# Fitting a nanobody to ferrous iron transport protein A

This site posed a problem of mixed chemistry. Exposed leucines and isoleucines on the target's strands and helices offered a greasy surface, but charged side chains lay among them, and glycines left stretches of backbone open. A binder had to cover the hydrocarbon while accommodating the polar groups beside it.

The target was ferrous iron transport protein A from a Clostridiales bacterium: MPLTLMKPGETHVIRRISGPPDLRQRLGELGFVSGSDVTVVGGLGGDLILLVKGSRIALGQGMARHIHV

The starting binder was a 122-residue nanobody: DVQLVESGGGSVQAGGSLRLSCAASGRLSSLRSMAWFRQAPGKEREFVVAIRLSDGSTSYADSVKGRFTISVDNAKDTVYLQMNSLKPEDTAVYYCAALVPSDEFDPLTIYWGLGTQVTVSS

Backbone model:
Amino acid sequence: MPLTLMKPGETHVIRRISGPPDLRQRLGELGFVSGSDVTVVGGLGGDLILLVKGSRIALGQGMARHIHV
Amino acid sequence: DVQLVESGGGSVQAGGSLRLSCAASGRLSSLRSMAWFRQAPGKEREFVVAIRLSDGSTSYADSVKGRFTISVDNAKDTVYLQMNSLKPEDTAVYYCAALVPSDEFDPLTIYWGLGTQVTVSS
Repeated sequence: MPLTLMKPGETHVIRRISGPPDLRQRLGELGFVSGSDVTVVGGLGGDLILLVKGSRIALGQGMARHIHV
Repeated sequence: DVQLVESGGGSVQAGGSLRLSCAASGRLSSLRSMAWFRQAPGKEREFVVAIRLSDGSTSYADSVKGRFTISVDNAKDTVYLQMNSLKPEDTAVYYCAALVPSDEFDPLTIYWGLGTQVTVSS
């Protein structure tokens, strides 16, 4: 399921990253890789603020929609 | 850099109201979204509400829906949080946050305010 459908406060395990190769590489560099935990901190309109590897990272909808949990 | 200054915090009895302000150092029209978060002692910072500045759309945490309202004054480059029907569990430091547009394959930049204390007593 896309992470953009999840409620704030919940922690999920990333199953898959979709999208173009450059985007997948970029998400991986930020810590979004299969098997990693991600917590939704908040969101609006597909944009998410996420906690991954101890860091708060904000992703626009164009990136966030590619994270599958 | 965007600087954010919160004000309007204070102490109030349960059932009371407060209005928080967040003044931005630049134009709100250059920002993607504004948001409020809160952090109670010993807890994680949690989402309260956000507003997309381009269209005014909003998202509220379930715990505050119907009680809190976000609004924007573009002339003053200020975002407000009207908090009604306050409960002791709303006690926290409230932080304003701004999300700035970025390139397609980059994360959004977040700027945080210093926070303003809200205390709700029974």

All structures and effects described here came from computation, and none was measured experimentally. Numbering is sequential along each chain and follows no antibody scheme. Each mutant was compared with the parent sequence, meaning the best design up to that point.

## R52K and F105V

Binder R52 in CDR2 lay against target L44, hydrogen-bonded to its backbone and formed a salt bridge with target D47. F105 in CDR3 rested on target helix residues D22 and L23, with a backbone hydrogen bond to R26. Changing both underperformed in silico. K52 kept only the L44 packing, and V105 merely grazed the helices, so either loss could have been responsible.

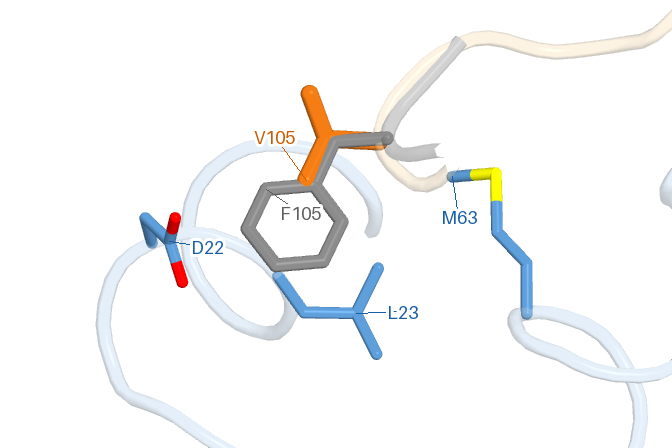
F105V is shown near target D22, L23 and M63, with the old side chain gray, the new one orange and target residues blue. Dashes in these pictures mark polar contacts in a single prediction; only those that persist from model to model count as bonds in the text.

## L108V

L108 in CDR3 covered target A58, L59 and G60 and shared a backbone hydrogen bond with A58. The valine mutant was expected to be a weaker binder. That bond survived, but the shorter side chain no longer reached G60, and binder R52 lost its hydrogen bond to target L44. Leucine's extra reach probably mattered.

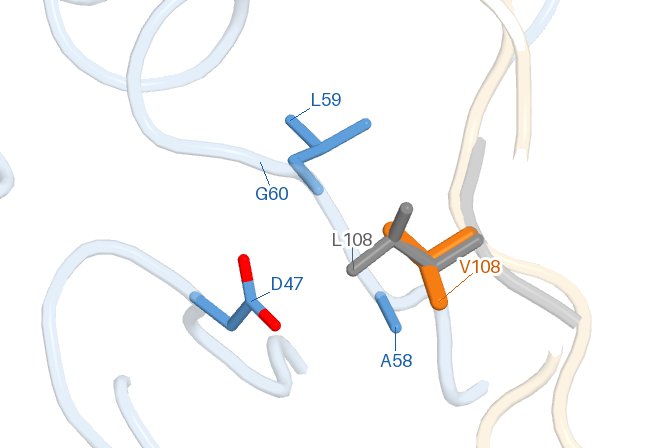
L108V is shown with target D47, A58, L59 and G60.

## L99F

L99 in CDR3 touched target A58. Phenylalanine here outperformed in silico and was carried forward. The ring kept A58 and extended to target I49, plausibly burying more of the nonpolar strand surface.

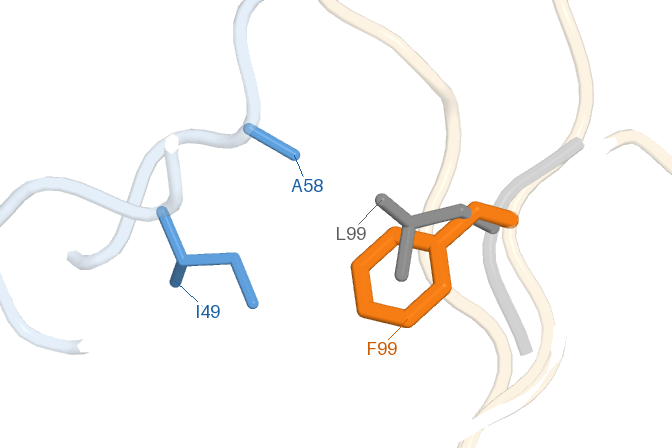
L99F is shown with target I49 and A58.

## F105D

This change put a carboxylate in place of the binder ring that lay on target D22 and L23. A weaker binder was predicted. D105 retained the L23 contact and the backbone bond to target R26 but lost D22. A small charged group was probably a poor cover for leucine, particularly near another acid.

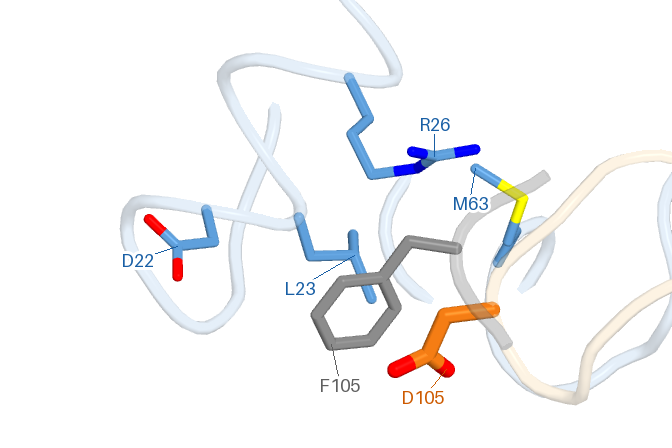
F105D is shown with target D22, L23, R26 and M63.

## R52K

Binder R52, packed against target L44 and paired with D47, was now changed alone. The mutant underperformed in silico. Lysine still touched L44 but made no salt bridge despite its charge, suggesting that arginine's longer, broader tip suited this spot better.

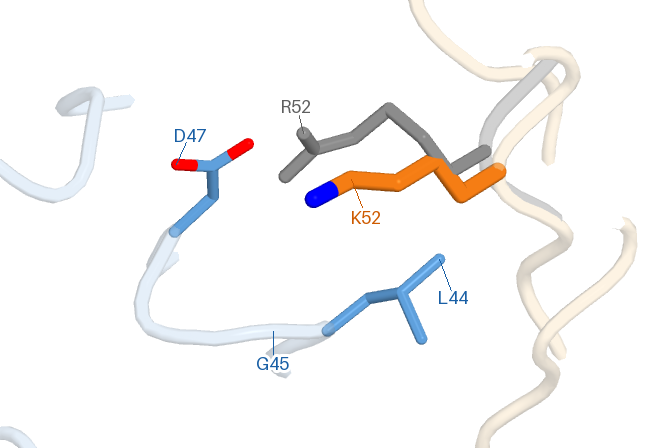
R52K is shown with target L44, G45 and D47.

## S57R

S57 in CDR2 only brushed target L44. Arginine left predicted binding about level and was not retained. It skimmed target L44 and G45, apparently finding nothing to grip.

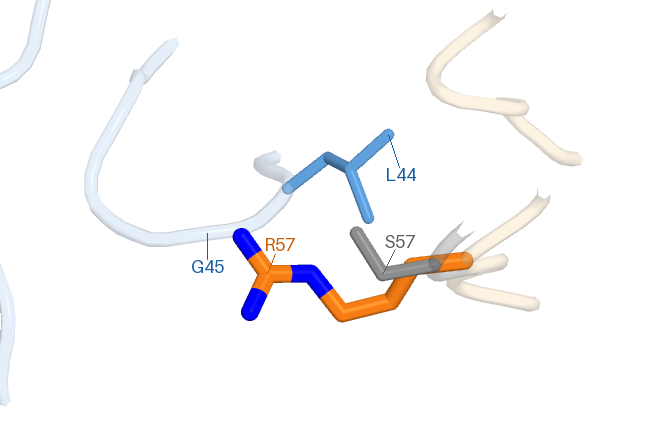
S57R is shown with target L44 and G45.

## S57R and S59M

The same change at the peripheral S57 was combined with one at S59 in CDR2, which touched target L44 and hydrogen-bonded to the G43 backbone. This pair was expected to bind more weakly. R57 now leaned on L44, while M59 gave up both serine contacts and met target P8. Since S57R alone had been neutral, suspicion fell on methionine, perhaps too bulky for the serine's place.

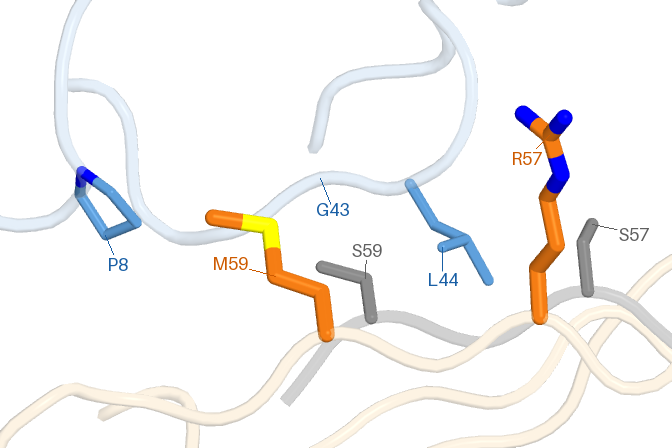
S59M and S57R are shown with target P8, G43 and L44.

## P107L

P107 in CDR3 sat against target L30, I57 and L59. The leucine mutant was expected to be a stronger binder and became the parent sequence. L107 kept L30 and traded the strand contacts for target M63, which binder F105 also reached. The salt bridge to target R26 passed from binder D106 to D103, leaving D106 near the like-charged target D47. Removing proline's constraint may have let the loop settle better against the helices.

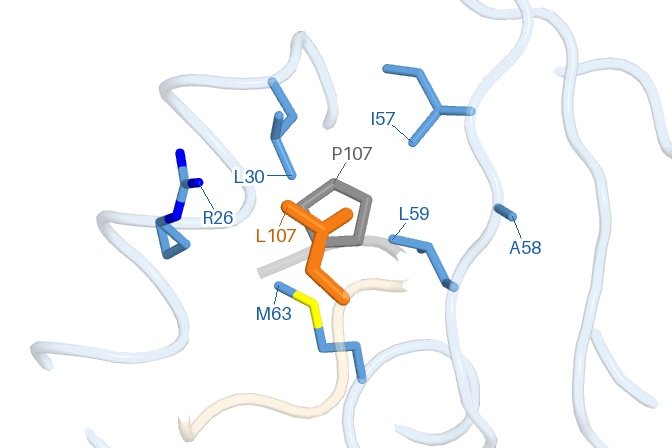
P107L is shown with target R26, L30, I57, A58, L59 and M63.

## R32Y and L108T

R32 in CDR1 formed a salt bridge with target D47, while binder L108 covered D47 and A58 through G60. The double mutant underperformed severely in silico. No reliable binding arrangement emerged, so its contacts could not be read. Losing a charge pair and a hydrophobic side chain together was a plausible cause, but their shares were unknown.

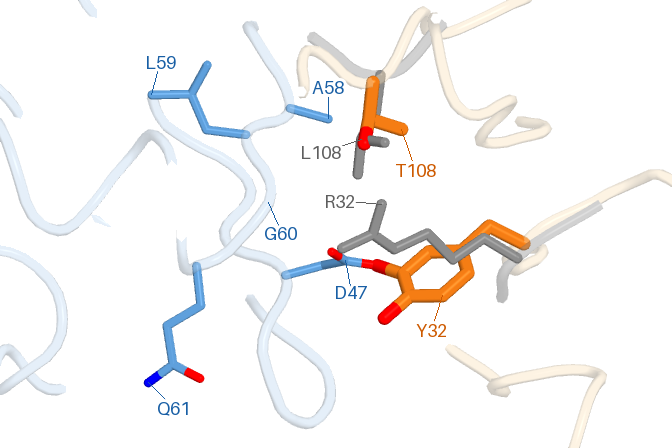
L108T and R32Y are shown with target D47, A58, L59, G60 and Q61.

## F99Y

Binder F99 lay on target I49 and A58. Adding a hydroxyl was expected to make a much weaker binder. Y99 kept I49, which binder I110 now also touched, but lost A58. That shift seemed small for the penalty, and the hydroxyl may have been buried without a partner.

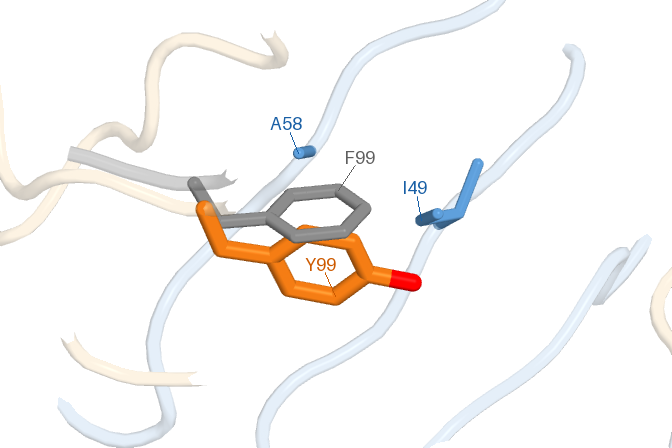
F99Y is shown with target I49 and A58.

## S33F and D106G

S33 in CDR1 scarcely reached target L44. D106 in CDR3 lay on target G60 and G62 and hydrogen-bonded to the backbone from G60 through G62, but sat near the negative D47. The mutant outperformed in silico, and both changes were kept. F33 spread across target L44, D47 and I49, while G106 held only the backbone bond to G60. Binder L107 lost target M63, and L108 lost D47. New aromatic packing or relief of repulsion could have explained the gain.

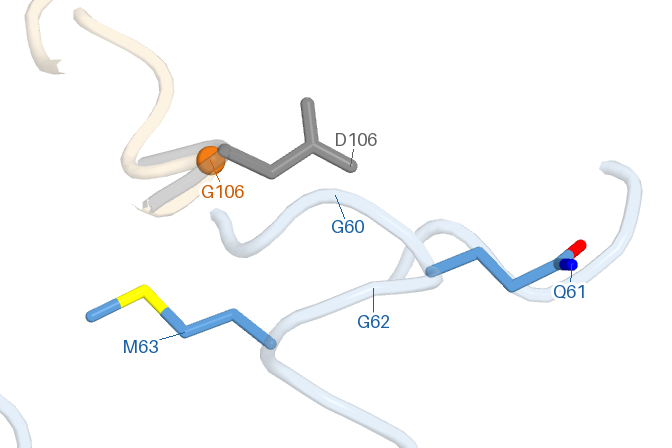
D106G is shown with target G60, Q61, G62 and M63.

## G106D

Binder G106, linked to target G60 through its backbone, was returned to aspartate. Predicted binding hardly moved, and glycine stayed. D106 recovered its contacts with target Q61 and G62 along with its closeness to D47, effects that may have cancelled. This reversal pointed to S33F as the source of the preceding gain.

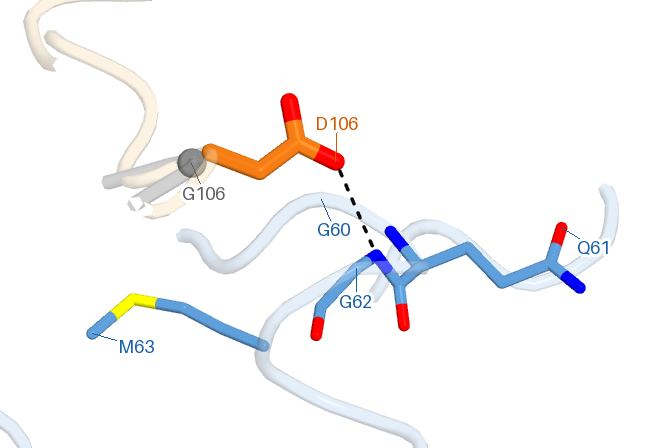
G106D is shown with target G60, Q61, G62 and M63.

## R52H and L108F

Binder R52 engaged target L44 and D47, and L108 covered target A58 through G60. With both replaced, the design was expected to be a weaker binder. H52 still touched L44 but lost the bond to its backbone, and the D47 salt bridge became a hydrogen bond. F108 kept leucine's contacts and added D47, while binder F33 slipped off L44. Losing arginine fitted the R52K result, although crowding by the new ring was also possible.

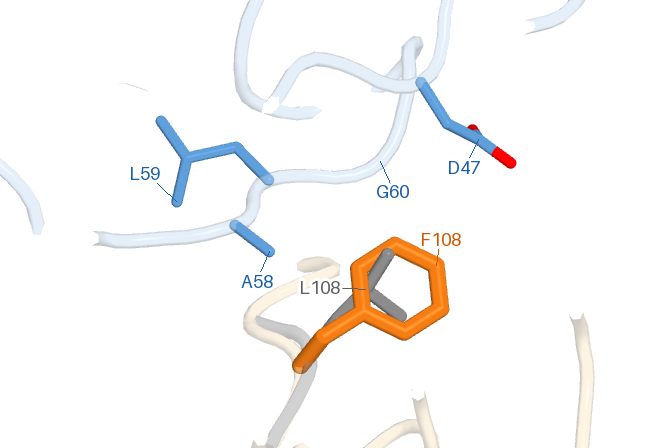
L108F is shown with target D47, A58, L59 and G60.

## S57Y

Binder S57, at the fringe of target L44, was changed to tyrosine. The mutant performed comparably in silico and was set aside. Y57 packed against L44, but binder R52 lost its hydrogen bond and salt bridge, so the new packing may simply have offset those losses.

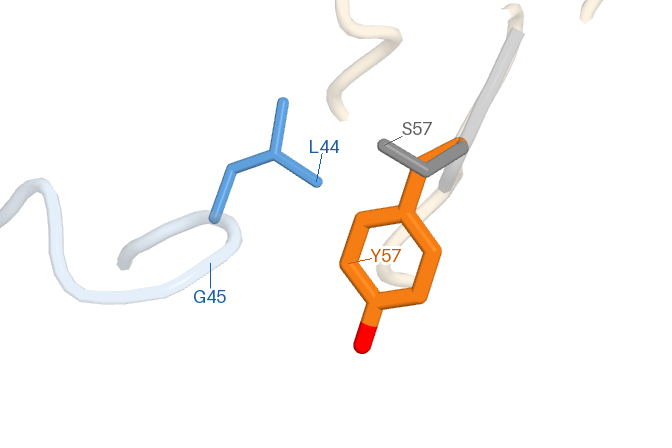
S57Y is shown with target L44 and G45.

## T58K and S59D

T58 in CDR2 made glancing contact with target L44, while S59 packed there and bonded to the target G43 backbone. The pair was expected to bind about as well as the parent sequence, which stayed in place. K58 remained marginal, and D59 only grazed G43 and L44. The serine's hydrogen bond thus looked dispensable here, making bulk the likelier problem with the earlier methionine.

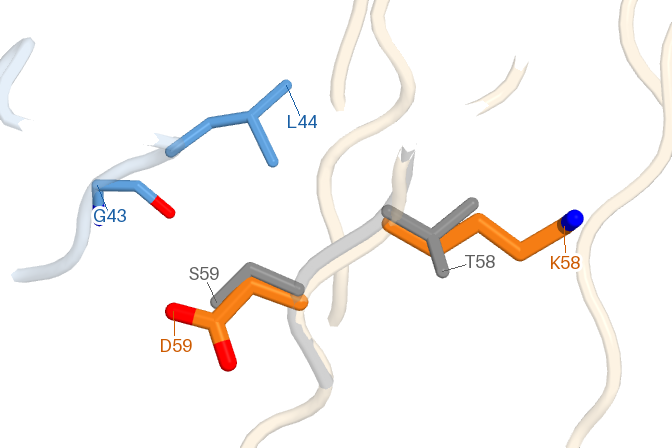
S59D and T58K are shown with target G43 and L44.

## F99Y alongside F33

Binder F99 still rested on target I49 and A58 when tyrosine was tried in the newer parent sequence. It underperformed by a wide margin in silico. Y99 kept both contacts this time, so lost packing did not explain the result. An unsatisfied hydroxyl remained a plausible reason for both tyrosine outcomes.

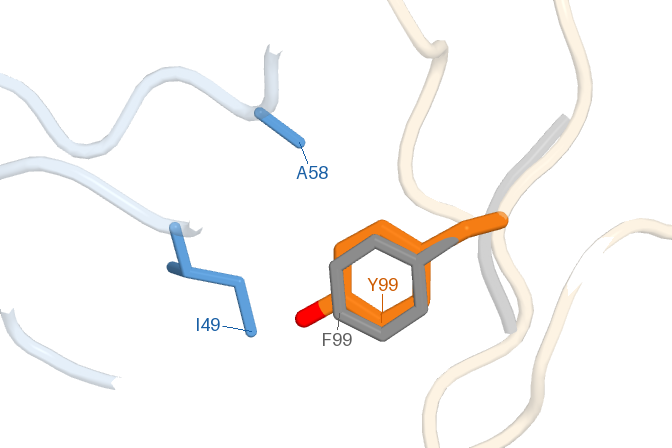
F99Y is shown with target I49 and A58.

## D103E

D103 in CDR3 formed a salt bridge with target R26. Lengthening it to glutamate was expected to give a weaker binder. E103 made no lasting target contact, and binder E104 took over the bridge. Binder F105 meanwhile left target D22, L23 and R26 for G62, suggesting that the charge pair was preserved at the cost of helix packing.

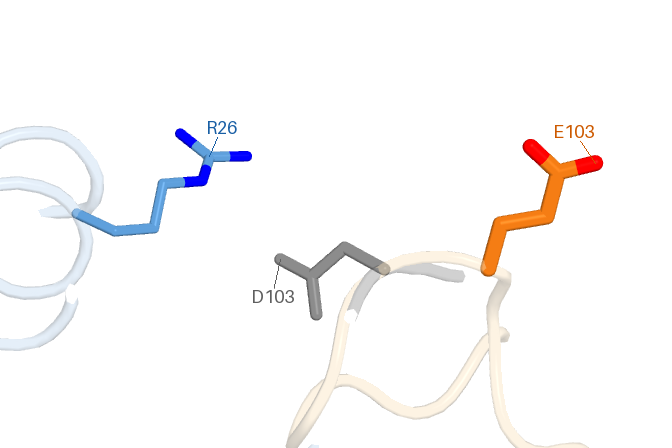
D103E is shown with target R26.

## What the predictions favored

The best design carried S33F, L99F, D106G and P107L. It was expected to be a much stronger binder than the starting nanobody, and its interface was modelled with confidence.

Its sequence was: DVQLVESGGGSVQAGGSLRLSCAASGRLSSLRFMAWFRQAPGKEREFVVAIRLSDGSTSYADSVKGRFTISVDNAKDTVYLQMNSLKPEDTAVYYCAAFVPSDEFGLLTIYWGLGTQVTVSS

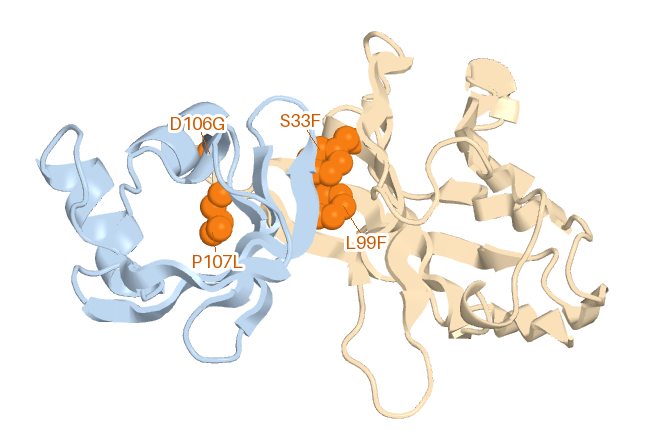
The final complex is shown with the target pale blue, the binder pale orange and the side chains that differ from the start as orange spheres.

The predictions favored hydrophobic coverage of both parts of the site. On the target's strands, phenylalanines at binder positions 33 and 99 covered L44, I49 and A58, while leucine at 108 lay along A58 to G60 and bonded to the backbone. On the helices, phenylalanine at binder 105 covered target L23 and M63, and leucine at 107 met L30.

Around that core, the favored design paired binder R32 and R52 with target D47, and binder D103 with target R26. R32 was never changed alone, so its importance was less certain. Binder positions 57 and 106 tolerated the alternatives tried.

The models argued most strongly against a hydroxyl on the ring at binder position 99. They also disfavored aspartate at 105, valine at 108 and probably methionine at 59. Conserving charge was not enough at 52 or 103, where side-chain length and shape also appeared to matter.